Designing a nanobody against a bacterial iron-only hydrogenase system regulator

The target is the iron-only hydrogenase system regulator, possibly a single domain of it: MDSRVSVISIIIKDEEAAGTVNELLHEFRQYIVGRMGIPYRERKVSIISVVLDAPGDVTSSLSGKLGMIDGVSAKTLTAKM

The starting nanobody, numbered sequentially like the target, is: QVQLQESGGGLVQAGGSLRLSCAASGRTDSINVMAWFRQTPGKEREFVAAILFRSDITLYADSVKGRLTISRGNAKNTVSLQMNVLKPDDTAVYYCAAATRSGYELSTYWGQGTQVTVSS

Folding the sequences together gives this model.
């Protein structure tokens, strides 16, 4: 499957989930070309936008795994090249 | 080690246009992605557009596709956001972001933001 460029916007509403999110991002790190994170200690919410260059099934796997985490929401946008 | 400065914000009537600019300075050789985000009071900062520095591939949020265009600016390490057919819902503080990569080390840098206000 051809590589595509996507952004996953991740909202971590439960700080206890941040470790699990970071472990997943580390597992997929070879596909991550950029990460834009805002540490919201004041609101106890973390917002991370991750840009991937990956085959569609890899992107779907990461997005699906993120969506399974309680206290995390994720939305994926894929570039049309 | 990267500093970002946004410019070009302001007040514009609905249907109008603005062009935002973001200049990166400092240790810019590791910048992989530059992006625009926006934030309205009481809401999370949301992704607007990104450009990958090595390939010039662009990404857009669905809410802005066709109206906003990210591109490389005229100056080195500058990106622009051309904003057309502006709607009151586009009112927000617009933030420039840069993502750097050195090996697997990823860092994020943010500008101070520039206000865009679209009046009806």
């Amino acid at each position: 499957m051809d590589s595509r460029v996507s952004v996953i916007s991740i909202i971590i509403k439960d700080e206890e989930a941040a470790g699990t999110v970071n472990e997943l991002l580390h597992e997929f790190r070879q596909y991550i070309v950029g990460r834009m994170g805002i540490p919201y200690r004041e609101r106890k919410v973390s917002i991370i936008s991750v840009v991937l260059d990956a085959p569609g099934d890899v992107t779907s796997s990461l997005s699906g795994k993120l969506g399974m985490i309680d206290g995390v929401s994720a939305k994926t946008l894929t570039a049309k090249m | 080690q990267v500093q970002l400065q946004e410019s070009g914000g302001g007040l514009v009537q609905a249907g109008g246009s603005l062009r935002l600019s973001c200049a990166a300075s400092g240790r810019t050789d590791s910048i992989n992605v530059m992006a625009w985000f926006r934030q309205t009071p009481g809401k999370e900062r949301e992704f607007v557009a990104a450009i990958l520095f090595r390939s010039d591939i662009t990404l857009y949020a669905d809410s802005v596709k066709g109206r906003l265009t990210i591109s490389r600016g005229n100056a080195k390490n500058t990106v622009s956001l051309q904003m057309n057919v502006l709607k009151p819902d586009d009112t927000a503080v617009y933030y420039c972001a840069a993502a750097t990569r050195s090996g697997y080390e990823l860092s994020t840098y943010w500008g101070q933001g520039t206000q865009v206000t679209v009046s009806s």

All structures and binding effects described here come from computation rather than experiment.

The first variant is L59E+Y104G. The binder's L59, in CDR2, lies against target V5, S6 and A79, while Y104, in CDR3, rests on the target's helical R29 and Q30. The modelled interface deteriorates, and no reliable pose emerges. A charge on a largely nonpolar patch could be responsible, as could losing the aromatic ring.

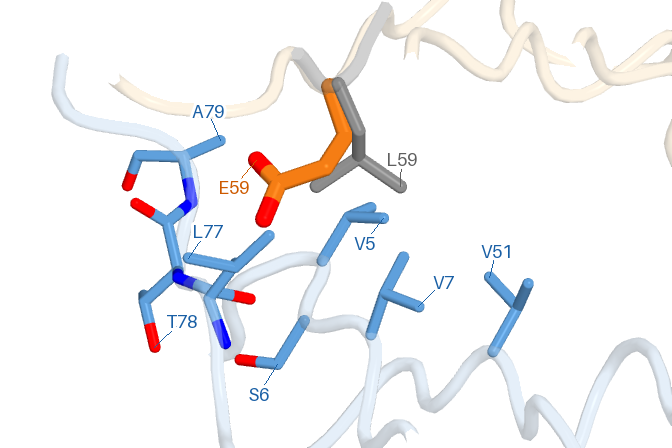
L59E near target V5, V7 and A79, with the old side chain gray, the new one orange and target residues blue. In every panel, a dashed line is a polar contact in that particular model; some don't hold up in repeat predictions, and the text doesn't count them.

L106Y changes a CDR3 leucine that contacts target I32 and R35. Predicted binding stays about level. The tyrosine keeps those contacts, reaches G34 and hydrogen-bonds to the I32 backbone, so a ring seems to fit, though with no net benefit. The starting nanobody remains the best design so far.

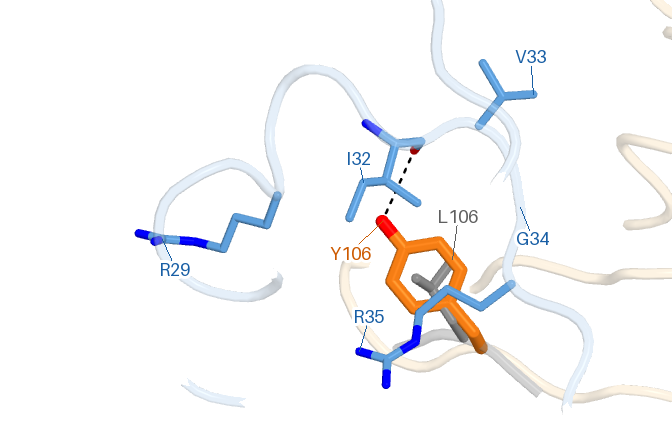
L106Y beside target I32, G34 and R35.

In N32Y+I57L, the binder's N32, in CDR1, hydrogen-bonds to the backbone of target V33, and its I57, in CDR2, touches target V5 and M81. This is a much poorer predicted binder, with no dependable placement. Tyrosine may be too large to replace that hydrogen bond, but the leucine's share is unknown.

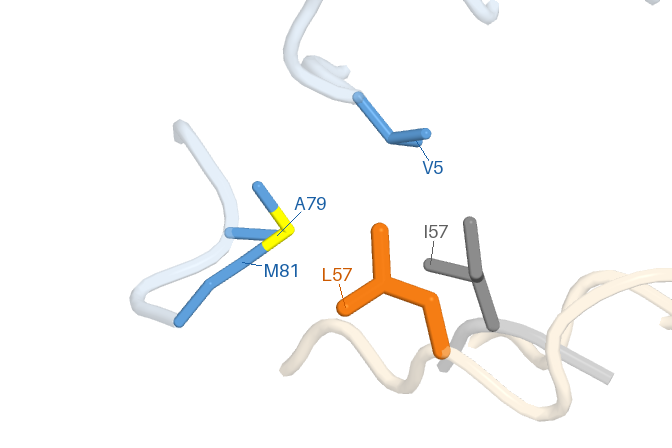
I57L near target V5, A79 and M81.

L52I+T108I alters CDR2's L52, which sits on target V5 and V33, and CDR3's T108, which touches target M36 and hydrogen-bonds to the R35 backbone. The pair is predicted to diminish binding sharply, and the pose becomes uncertain. Isoleucine cannot make a side-chain hydrogen bond at 108, which may matter, although the reshaping at 52 could also contribute.

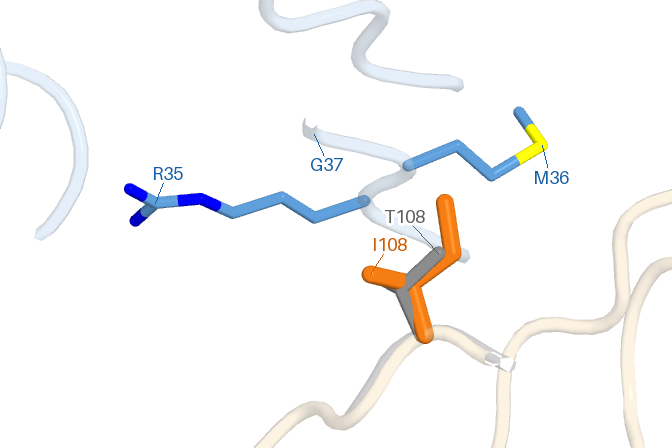
T108I beside target R35, M36 and G37.

L52Y+A99E changes the same leucine along with A99, a CDR3 residue lying against target G34 and M36. The modelled interface deteriorates badly, leaving no trustworthy pose. Either a bulky ring against the valines or a charge in the alanine's tight space could explain it.

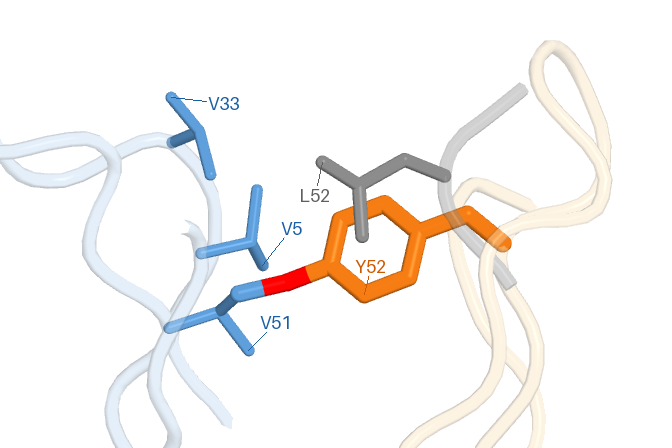
L52Y near target V5, V33 and V51.

Next comes L52G+Y104F, at the binder's contacts with target V5 and V33 and with R29 and Q30. Predicted binding falls steeply, and the nanobody cannot be placed with confidence. Glycine removes a whole side chain and phenylalanine only a hydroxyl, so I suspect the former, but the effects are not separated.

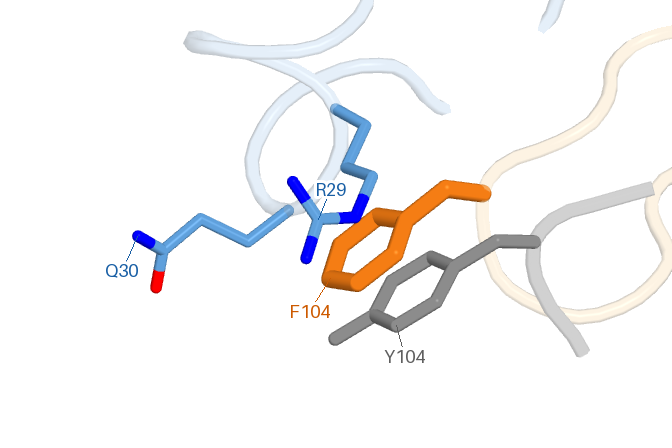
Y104F near target R29 and Q30, with the variant laid onto the earlier design's pose.

L52T+I57R replaces both CDR2 residues that meet target V5 alongside V33 or M81. The modelled interface is about as good as before. On the binder, T52 keeps V5 but loses V33, R57 still lies on V5 and M81, and L59 picks up target T78. Arginine's long aliphatic stem can probably stand in for isoleucine. The starting design stays in place.

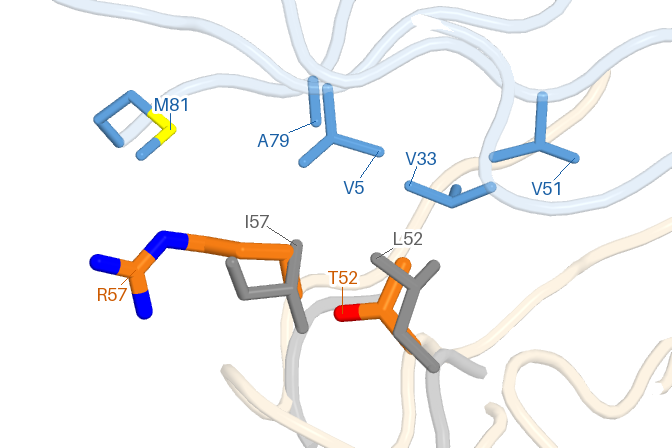
I57R and L52T near target V5, V33 and M81.

L52V+T108N revisits the leucine on target V5 and V33 and the threonine bonded to the target's R35 backbone. Together they are predicted to boost binding greatly, and this becomes the best design so far. V52 touches just V5, while N108 lies against R35 and M36 and hydrogen-bonds to the G37 backbone. The binder's R45 and W110 gain contact with target P39, though its K65 comes near the like-charged target K80. The amide may suit this strand's backbone better, but neither change is tested alone.

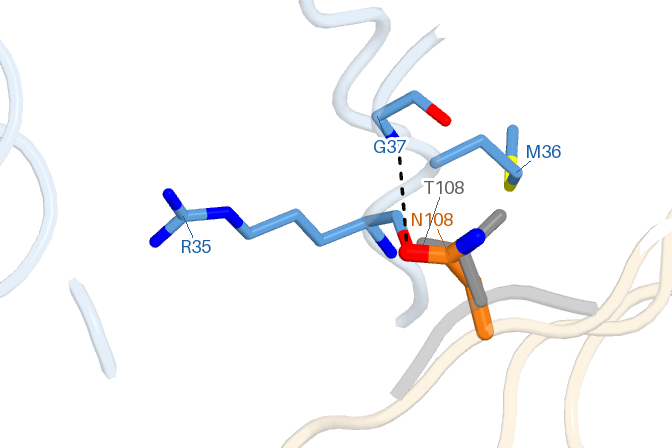
T108N beside target R35, M36 and G37.

A97K+N108D changes that new asparagine, with its bond to target G37, and the binder's A97, which rests on target M36. The result is a far poorer predicted binder with no settled pose. Lysine probably crowds the methionine, and aspartate cannot donate a hydrogen bond as the amide can. Either might be enough.

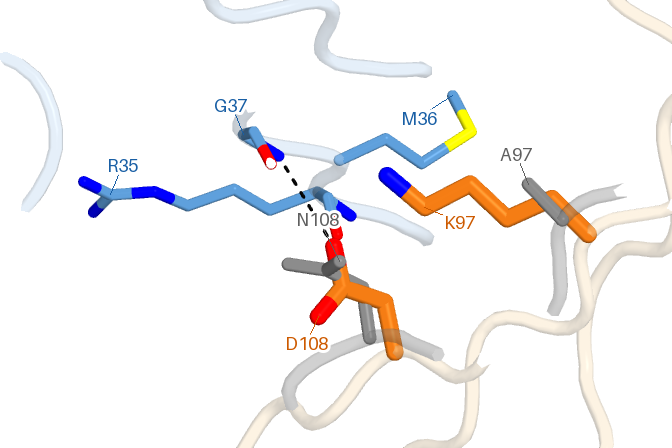
N108D and A97K around target R35, M36 and G37.

S107A changes a CDR3 serine that only grazes target R35. Predicted binding hardly moves. The alanine is just as peripheral, suggesting that the hydroxyl contributes little, and the change is not kept.

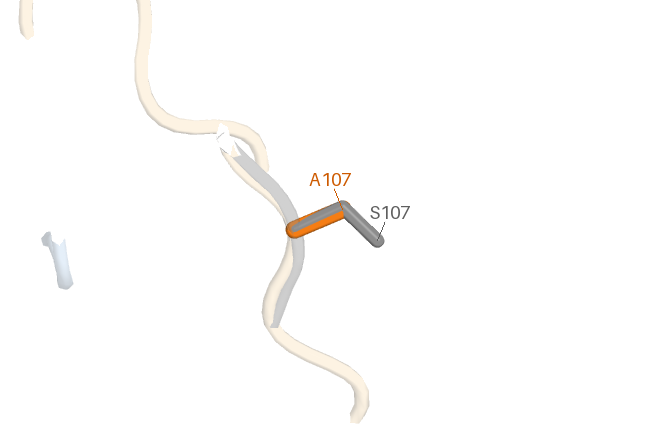
S107A, with no target residue near enough to be drawn.

N32S+L106F involves the asparagine that touches target V33 and bonds to its backbone, and the leucine on target I32 and R35. The modelled interface improves, so both changes join the best design so far. Serine and phenylalanine preserve their predecessors' contacts, while the binder's R45 and W110 lose target P39. The contacts do not explain the gain or show which change supplies it.

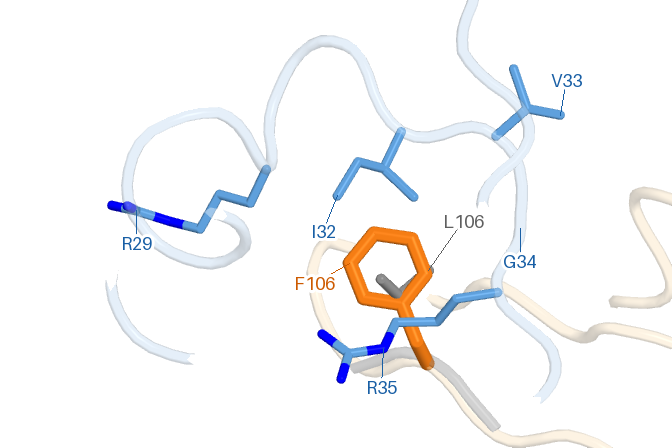
L106F beside target I32, G34 and R35.

In A35K+S107D, both original binder residues are marginal, with A35 brushing target M36 and S107 brushing target R35. These changes are predicted to diminish binding severely, and no reliable complex forms in the model. A light contact need not mean spare room: lysine may not fit beside M36, although the aspartate could also be at fault.

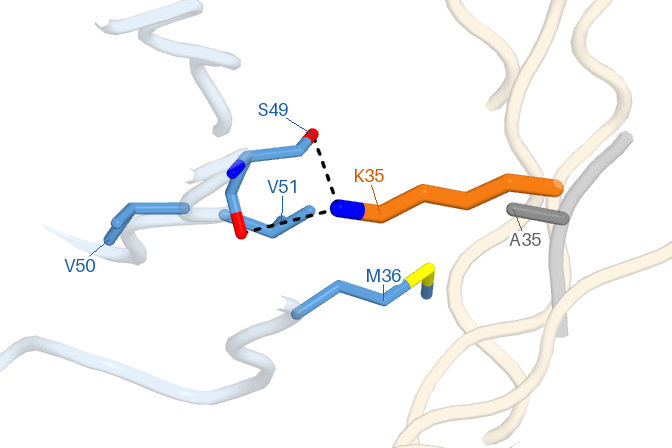
A35K near target M36, S49 and V51.

R101F replaces a CDR3 arginine that hydrogen-bonds to the backbone of target I32. The modelled interface deteriorates markedly. Phenylalanine makes only glancing contact with I32. The binder's S32 also loses its packing against target V33, and Y104 loses Q30, though A35 settles onto M36. The arginine's bond probably helps hold the neighbouring binder loops against the target.

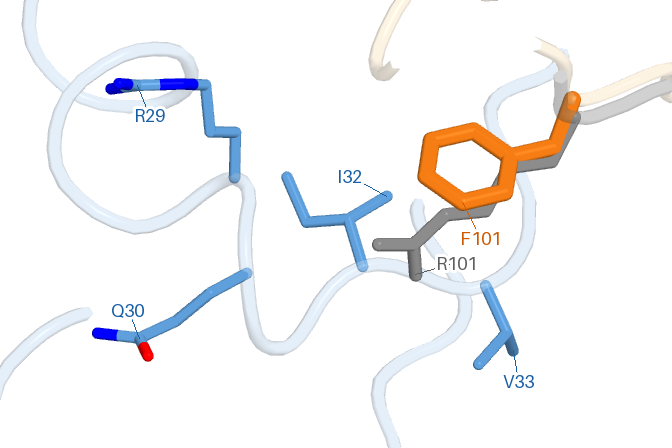
R101F near target Q30, I32 and V33.

L59F+R101F combines that change with one at binder L59, which now spans target V5, S6, V7, T78 and A79. It too is a much poorer predicted binder, this time without a credible pose. R101F alone already causes a large loss, so we learn little about the ring at 59.

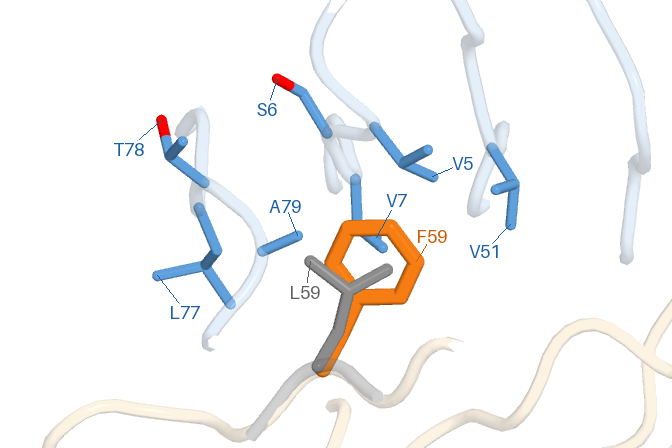
L59F near target V5, V7, T78 and A79.

I57A shortens a binder side chain that now contacts only target V5. Predicted binding is essentially unchanged. Alanine still reaches V5, so bulk seems unnecessary here. The best design so far keeps its isoleucine.

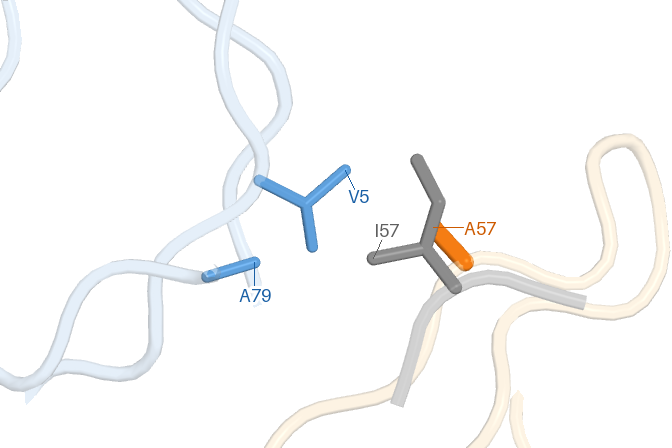
I57A near target V5 and A79.

S32P changes the binder serine that touches target V33 and hydrogen-bonds to its backbone. This is predicted to diminish binding greatly. Proline barely reaches V33, and the bond is gone. Having neither a hydroxyl nor a backbone NH, it cannot donate one, and it may also distort CDR1.

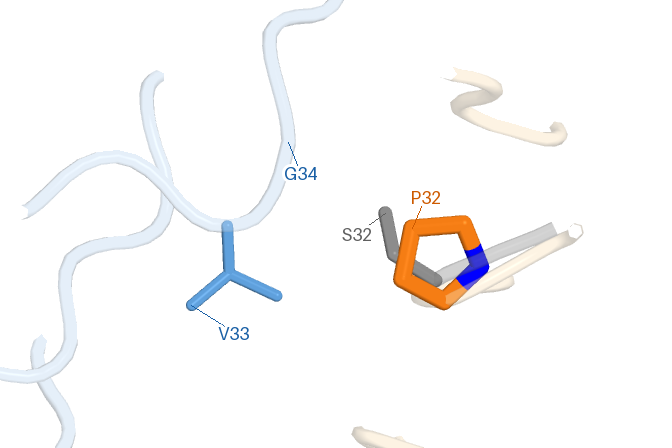
S32P beside target V33 and G34.

S32A+F106W changes that same serine and the phenylalanine on target I32 and R35. The modelled interface deteriorates substantially. Alanine loses the hydrogen bond and scarcely meets target V33, whereas tryptophan adds R29 and G34 and bonds to the V33 backbone itself. These extra contacts do not rescue the variant. The missing bond at 32 fits the proline result, though the larger ring may also be costly.

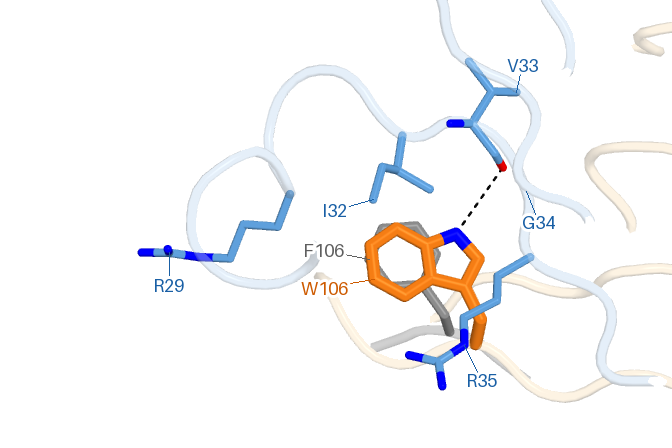
F106W near target R29, I32, V33 and R35.

L59V trims the binder leucine lying across target V5, S6, V7, T78 and A79. The variant is a better predicted binder and becomes the best design so far. Valine retains V5, V7 and A79 and trades S6 and T78 for L77. The binder's A35 also settles on target M36, and V52 on V5. A shorter branched side chain probably sits more snugly among these nonpolar residues.

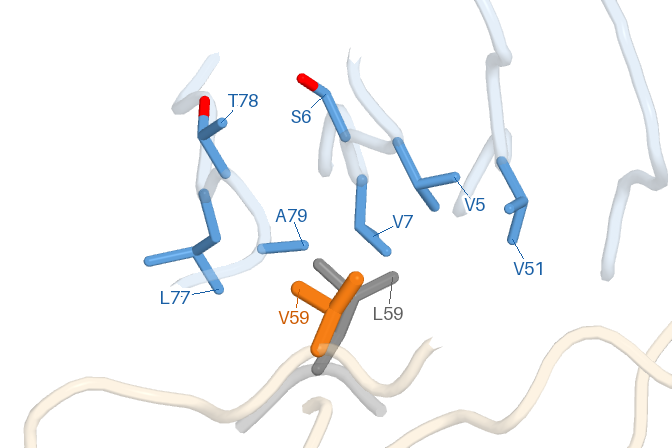
L59V near target V5, V7, L77 and A79.

The best design overall carries N32S+L52V+L59V+L106F+T108N. It is a far better predicted binder than the starting nanobody, and its interface is modelled with confidence.

Its sequence is: QVQLQESGGGLVQAGGSLRLSCAASGRTDSISVMAWFRQTPGKEREFVAAIVFRSDITVYADSVKGRLTISRGNAKNTVSLQMNVLKPDDTAVYYCAAATRSGYEFSNYWGQGTQVTVSS

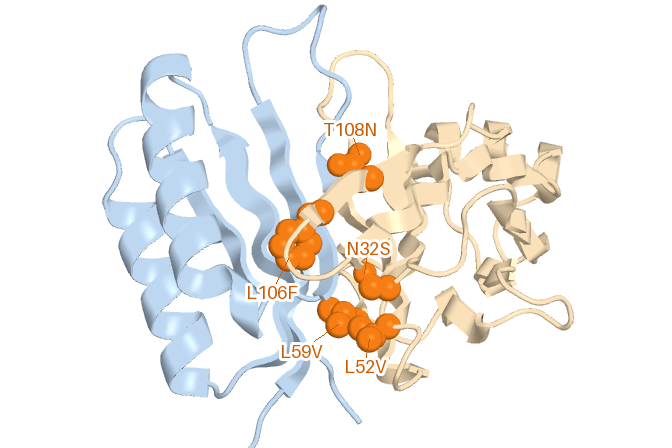
The final complex, with the target pale blue, the binder pale orange and side chains that differ from the start shown as orange spheres.

For this target, the predictions favor hydrogen bonds to the exposed backbone from I32 to G37, combined with close nonpolar packing on the strands. On the binder, that means arginine at 101 for target I32, a small polar residue such as serine at 32 for target V33, and N108 and W110 for target G37. The single changes R101F and S32P give the clearest evidence that these bonds should be preserved.

The target's V5, V7, L77 and A79 patch appears to prefer compact hydrophobic partners, with valine favored at binder 59 and, less certainly, at 52. Around target M36, the best model keeps alanines at binder 35, 97 and 99. Binder F106 covers target I32, G34 and R35, and Y104 covers R29 and Q30. Framework residues F37, E44, R45 and F47 also contact the target but are untested, while binder positions 57 and 107 tolerate alanine.

The predictions argue against long or charged side chains near target M36, and against extremes of size at binder 52, although both cautions rest on paired changes. Added contacts alone, as with tyrosine at binder 106, do not guarantee better predicted binding.